# An antibody Fv against a HIT domain-containing protein

The target, a HIT domain-containing protein from Gammaproteobacteria: MFLLDERLNNDSIIVGDFPLCRLLLKNDKNYPWFILVPRREGVTEIFNLSSEDQQQLLVEMSVFSELLKTLFKADKMNIGALGNMVSQLHIHVIARVKTDVTWPQSVWDKLPAKPYANHEIEVIKEQLKSVMPTDFLFK

The starting Fv, numbered sequentially along each chain: VH: EVQLVESGGGLVQPGGSLRLSCAASGFSSYFRGLHWVRQAPGKGLEWVASISVSDGKTSYADSVKGRFTISADTSKNTAYLQMNSLRAEDTAVYYCARAFFWSLDYWGQGTLVTVSS VL: DIQMTQSPSSLSASVGDRVTITCRASQSIPIIVAWYQQKPGKAPKLLIYSNSYLQSGVPSRFSGSRSGTDFTLTISSLQPEDFATYYCQQNPNGILTFGQGTKVEIK

Here is the predicted structure of the unmutated complex.
């Protein structure tokens, strides 16, 4: 039974589910910052996934990253998995622009999170609804 | 191995009804959606309808809204297309196909629907 | 209400030629295109998904690319088995739209 880690749930807005991954929006409007969480019980590392699931994860990461680059007009995408605090496998997908507050540095531990207002979350969700595929389930 | 098999096509008079079936097998946990696409003789591909298998959400092309209904029975791994008030322009081979991101990766063989007096 | 304009409607080429087929979308914001091959009497077969991703089992001579609202399918060296009709497809808002098709004939 898949259960989303409590810290990920508390720090993010649930957007929906790809076939494998749950998509979260990190509640930090300093960056368009999304998180993919493979919906598999007990998975803490990519190598814990089956070969089929690892391939599916890469496709979901790659396709979603390209969509975000276009949607948010990013100069670069940053992708990473840091599991020291939250051990559940989760992949950060972050749209970076040369004018964002920490360019060219990583986003890790640089600034306190700046929460979205509810209407800002709805704008992002509506943008995603216009472009997401049939096999993505909004939650 | 993923397979989609359509059935239920045939000859019907204008104003009549048909129900198409799409039986799915070999699907992994990634199966989330199914589409109907039709192709009139000598013509291109036209999308008809879709259903999300997990929540039942449906979408229809304007040309079929109000006349066609897509549904699914998850216990039978089967999707259906109920076609009412059929017209001559509905004559086509009807394919069912699996959603794969923004595309359709597995297609059935098609079933012919002919609407003629 | 996005339109896909596919060109050319048909072309003739020799084995070994580089073939290019283009789809143009009517809008400029984020559009994801797939490409299909269809042989007479057969169901369509997915070649390229998400603009440039090669479907499993598809020969590497096929490639897809995007420039703005122009999407291109390229066959780098045409083979006899590539005689077929090709379709582009997009899925804005869960609604699929196909191009009109391009028939590729071998000289």

Nothing here was measured experimentally; every structure and binding effect is a computational prediction.

## The light-chain loops and CDR-H3

We begin with VL tyrosine 53 to aspartate and VL asparagine 93 to glutamine. Tyr53 had rested on target Val63, while Asn93 grazed target residues 129–131. The pair was a large predicted loss for binding and gave no reliable pose. A carboxylate beside valine may have been costly, but neither substitution was tested alone.

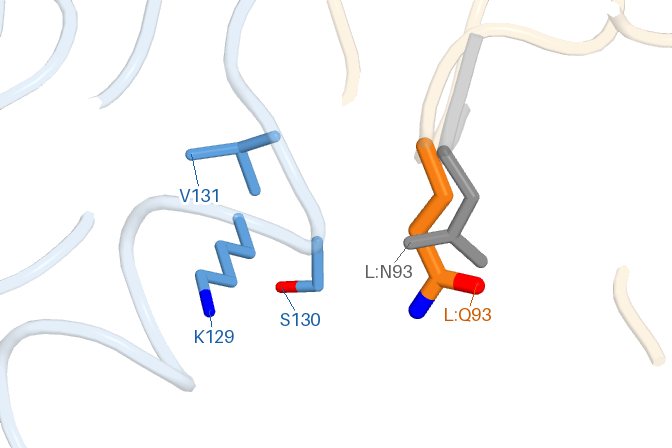
VL asparagine 93 to glutamine, overlaid on the template's pose near target Lys129, Ser130 and Val131, with the old side chain gray, the new orange and the target blue. Each close-up shows one of several predicted models, with close polar atoms joined by dashes; the text goes by what most predictions agree on, which may be fewer bonds.

The next variant combined VL tyrosine 53 to aspartate with VH phenylalanine 100 to isoleucine, where the ring had brushed target Asp135. Computationally, it bound far less favorably than the template, the best design so far, and its placement was uncertain. Suspicion fell on the recurring aspartate, without proof.

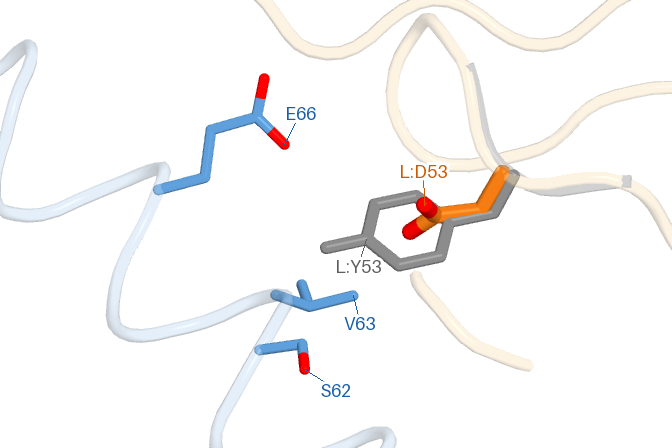
VL tyrosine 53 to aspartate, overlaid on the template's pose near target Ser62, Val63 and Glu66.

Then came VH tryptophan 102 to arginine and VL tyrosine 49 to glutamine. Trp102 had nestled against target Val63, Leu67, Met132 and Pro133 and hydrogen-bonded to the Val131 backbone; Tyr49 only skimmed target Val59. Predicted affinity was severely compromised, with no dependable pose. That hydrophobic patch probably suited a broad ring better than a charge.

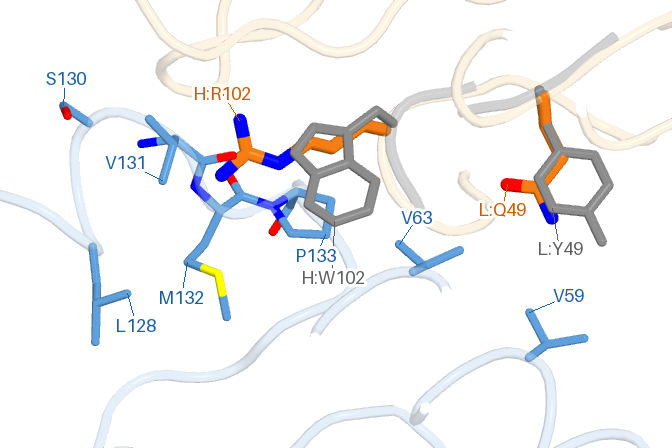
VH tryptophan 102 to arginine and VL tyrosine 49 to glutamine, overlaid on the template's pose near target Val59, Val63 and Pro133.

VH phenylalanine 101 to histidine came alone. The ring had lain on target Val59 and Glu60, and its backbone hydrogen-bonded to Asp135. For modelled binding, the substitution was very harmful, leaving the docking unresolved. A smaller, more polar ring presumably could not replace phenylalanine's nonpolar packing.

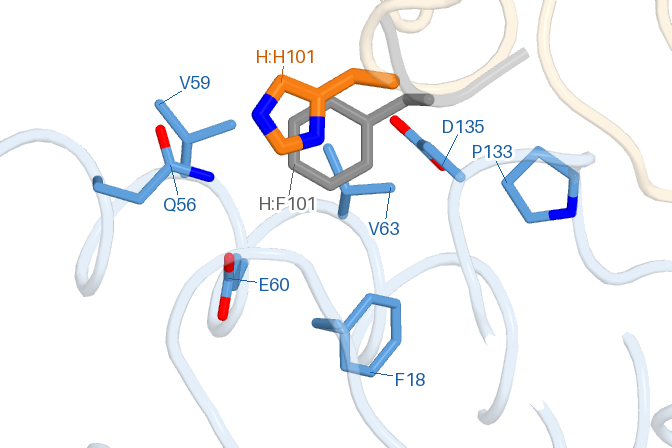
VH phenylalanine 101 to histidine, with target Phe18, Val59, Glu60 and Val63.

VH alanine 99 to arginine replaced a residue in faint contact with target Thr134 and Asp135. It was a large predicted loss, and no convincing complex emerged. Despite the nearby acid, there may have been no room for arginine.

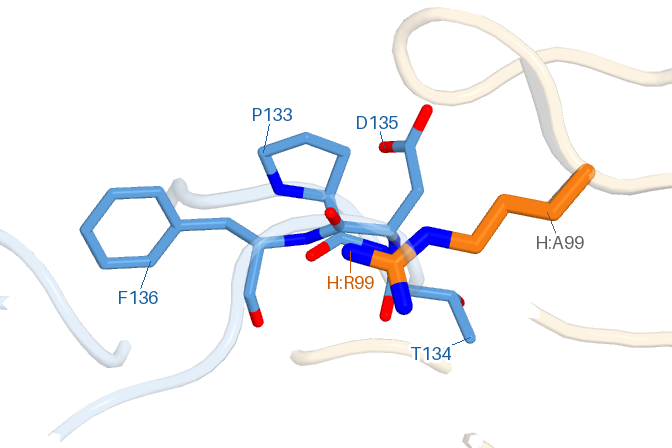
VH alanine 99 to arginine, overlaid on the template's pose near target Thr134 and Asp135.

Next were VH serine 29 to glutamine and VH tryptophan 102 to leucine. Ser29 had hydrogen-bonded to target Arg40, and Trp102 had covered the hydrophobic patch. Computationally, this variant bound far worse, without a settled pose. Leucine lacks the indole's breadth and its NH, so hydrophobicity alone may not have sufficed, though Gln29 could share the blame.

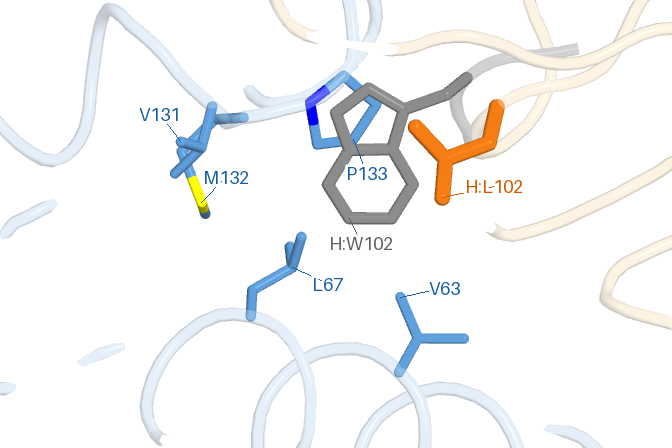
VH tryptophan 102 to leucine, with target Val63, Leu67, Val131, Met132 and Pro133.

VH arginine 32 to threonine accompanied VH phenylalanine 101 to arginine. Arg32 had leaned on target Asp135, close to the like-charged Arg39, and Phe101 on Val59 and Glu60. Predicted affinity fell sharply, and the pose was unreliable. Losing the phenyl ring again offered a likely explanation, although Thr32 may have contributed.

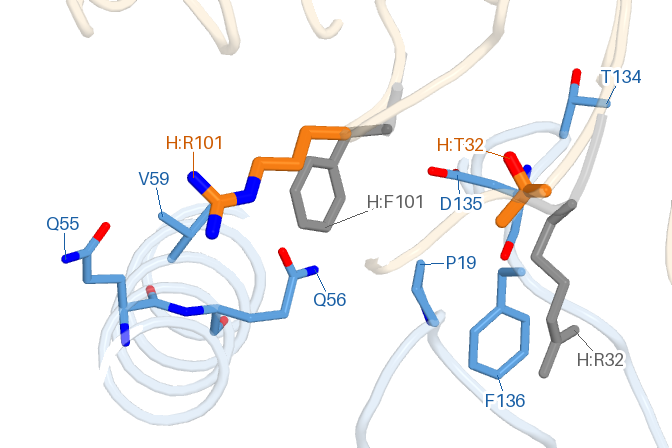
VH phenylalanine 101 to arginine and arginine 32 to threonine, overlaid on the template's pose near target Pro19, Val59 and Asp135.

## Around the target's C-terminal stretch

VH serine 54 to aspartate altered a residue just within reach of target Leu137. For predicted binding, it was inconsequential, and the template stayed. Aspartate made the same marginal contact, suggesting a tolerant position at the rim.

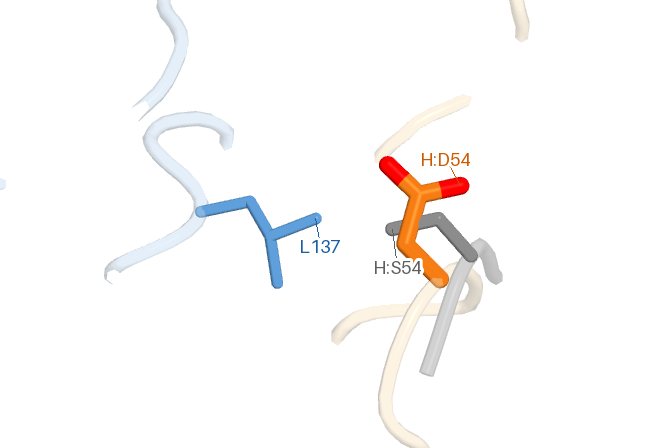
VH serine 54 to aspartate, beside target Leu137.

One variant carried VH alanine 99 to lysine, VL proline 30 to isoleucine and VL tyrosine 53 to arginine. Ala99 had bordered target Thr134 and Asp135, Pro30 had sat on Thr70, Leu71 and Val131, and Tyr53 on Val63. The trio was a large predicted loss, with no trustworthy pose. Crowding at VH 99 was plausible, but the causes could not be separated.

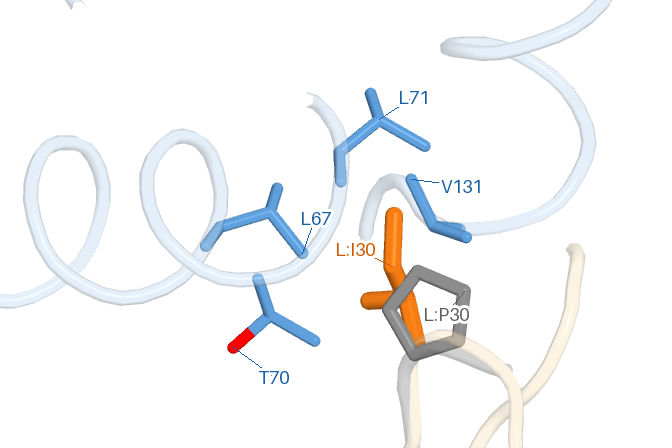
VL proline 30 to isoleucine, overlaid on the template's pose near target Leu67, Thr70, Leu71 and Val131.

VH alanine 99 to glycine was paired with VL asparagine 93 to serine, both at sites that only brushed the target's C-terminal stretch. Computationally, the variant bound more favorably, and it became the template. VL Ser93 settled against target Ser130, VH Phe100 reached Pro19, and VH Phe101 added Phe18 and Val63, while VH Tyr30 left Leu20. Glycine may have let CDR-H3 seat more closely, though the credit belonged to the pair.

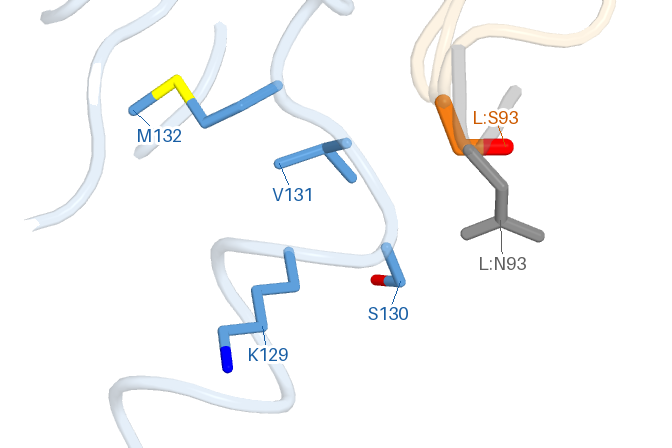
VL asparagine 93 to serine, with target Lys129, Ser130, Val131 and Met132.

On that template came VH serine 29 to aspartate, VL asparagine 91 to aspartate, and VL serine 93 to asparagine, a reversion. Ser29 by then had no consistent partner, Asn91 grazed target Pro133, and Ser93 lay on Ser130. Predicted affinity improved greatly, and all three were carried forward.

VL Asp91 pressed on target Pro133 and hydrogen-bonded to the Thr134 backbone, despite the like charge of nearby Asp135. VL Asn93 formed a backbone-to-backbone hydrogen bond with Met132, and VH Arg32 bonded to the backbones of Asp17 and Asp135. VH Asp29 found no lasting contact. Securing the target's backbone probably helped, though no substitution was isolated.

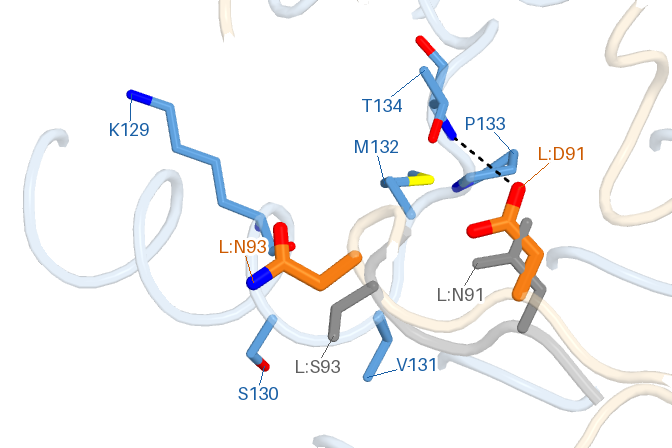
VL serine 93 to asparagine and asparagine 91 to aspartate, with target Ser130, Met132, Pro133 and Thr134.

Next came VH serine 52 to leucine and VL asparagine 93 to methionine. The old residues had hydrogen-bonded to the backbones of target Thr134 and Met132, respectively. For modelled binding, the pair was very harmful. Leu52 touched Thr134 and Asp135, and Met93 stayed on Ser130, but both bonds disappeared, as did VH Arg32's backbone bonds. A new salt bridge from VH Asp29 to target Arg40 apparently could not compensate.

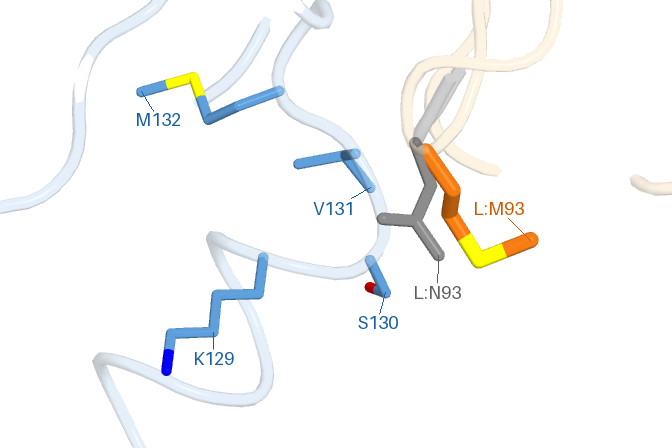
VL asparagine 93 to methionine, with target Lys129, Ser130, Val131 and Met132.

VH glycine 99 to leucine added a side chain where glycine had scarcely met target Asp135. It was a large predicted loss. Leucine contacted Thr134 and Asp135, but VH His35 lost Thr134, VH Phe100 lost Pro19, and VH Trp102 lost Phe18. The added bulk seemed to push its neighbors off the target.

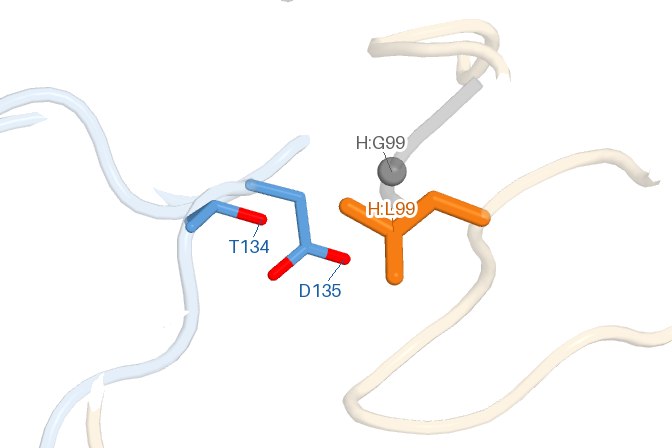
VH glycine 99 to leucine, with target Thr134 and Asp135.

## CDR-L2 and the target helix

VL tyrosine 53 to threonine changed a residue that now rested on target Val59 and hydrogen-bonded to Ser62. Computationally, this variant bound more favorably and became the template. Thr53 lay against Gln55 and Val59. VL Tyr49 gained a hydrogen bond to Gln56, VL Ile29 reached Leu67, and VL Pro30 met Val63, although VL Asn93 slipped off Ser130. A compact, neutral side chain perhaps let VL settle along the helix.

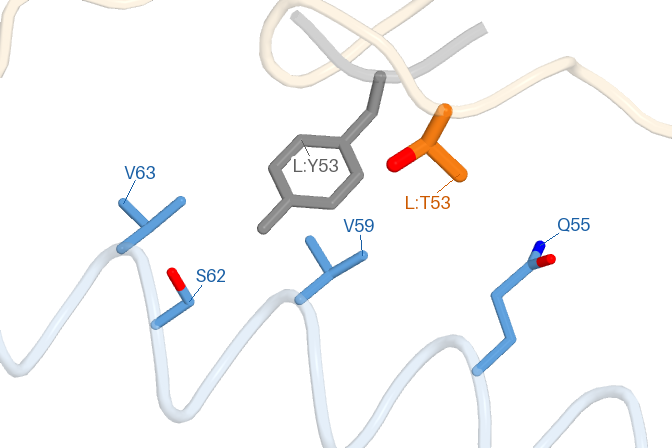
VL tyrosine 53 to threonine, with target Gln55, Val59, Ser62 and Val63.

## The interface as a whole

That variant was the best overall, with a confidently modelled interface and far better predicted binding than the start. It retained VH serine 29 to aspartate, VH alanine 99 to glycine, VL tyrosine 53 to threonine and VL asparagine 91 to aspartate.

Its sequence: VH: EVQLVESGGGLVQPGGSLRLSCAASGFSDYFRGLHWVRQAPGKGLEWVASISVSDGKTSYADSVKGRFTISADTSKNTAYLQMNSLRAEDTAVYYCARGFFWSLDYWGQGTLVTVSS VL: DIQMTQSPSSLSASVGDRVTITCRASQSIPIIVAWYQQKPGKAPKLLIYSNSTLQSGVPSRFSGSRSGTDFTLTISSLQPEDFATYYCQQDPNGILTFGQGTKVEIK

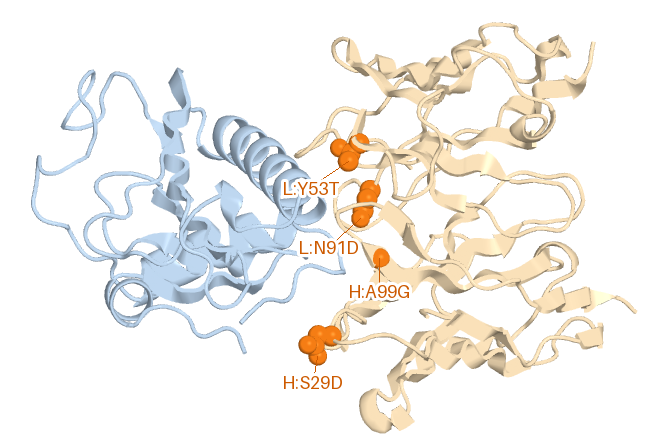
The final complex, with the target pale blue, the binder pale orange and side chains differing from the start as orange spheres.

So what did this target want? The predictions favored large aromatics at VH 101 and 102, covering target Phe18, Val59, Val63, Leu67, Met132 and Pro133. They favored a tiny residue at VH 99 and threonine at VL 53. Around that core, the preferred designs had polar residues able to bond to the target's backbone, notably VH Arg32, VH Ser52 and VL Asp91. In the final model, VL Ile29 added nonpolar packing, and VL Arg66 formed a salt bridge with target Glu66.

The predictions argued against bulk at VH 99 and against replacing either central aromatic. Less certainly, because these substitutions never came alone, they disfavored charge at VL 53 and larger hydrophobic residues at VH 52 or VL 93.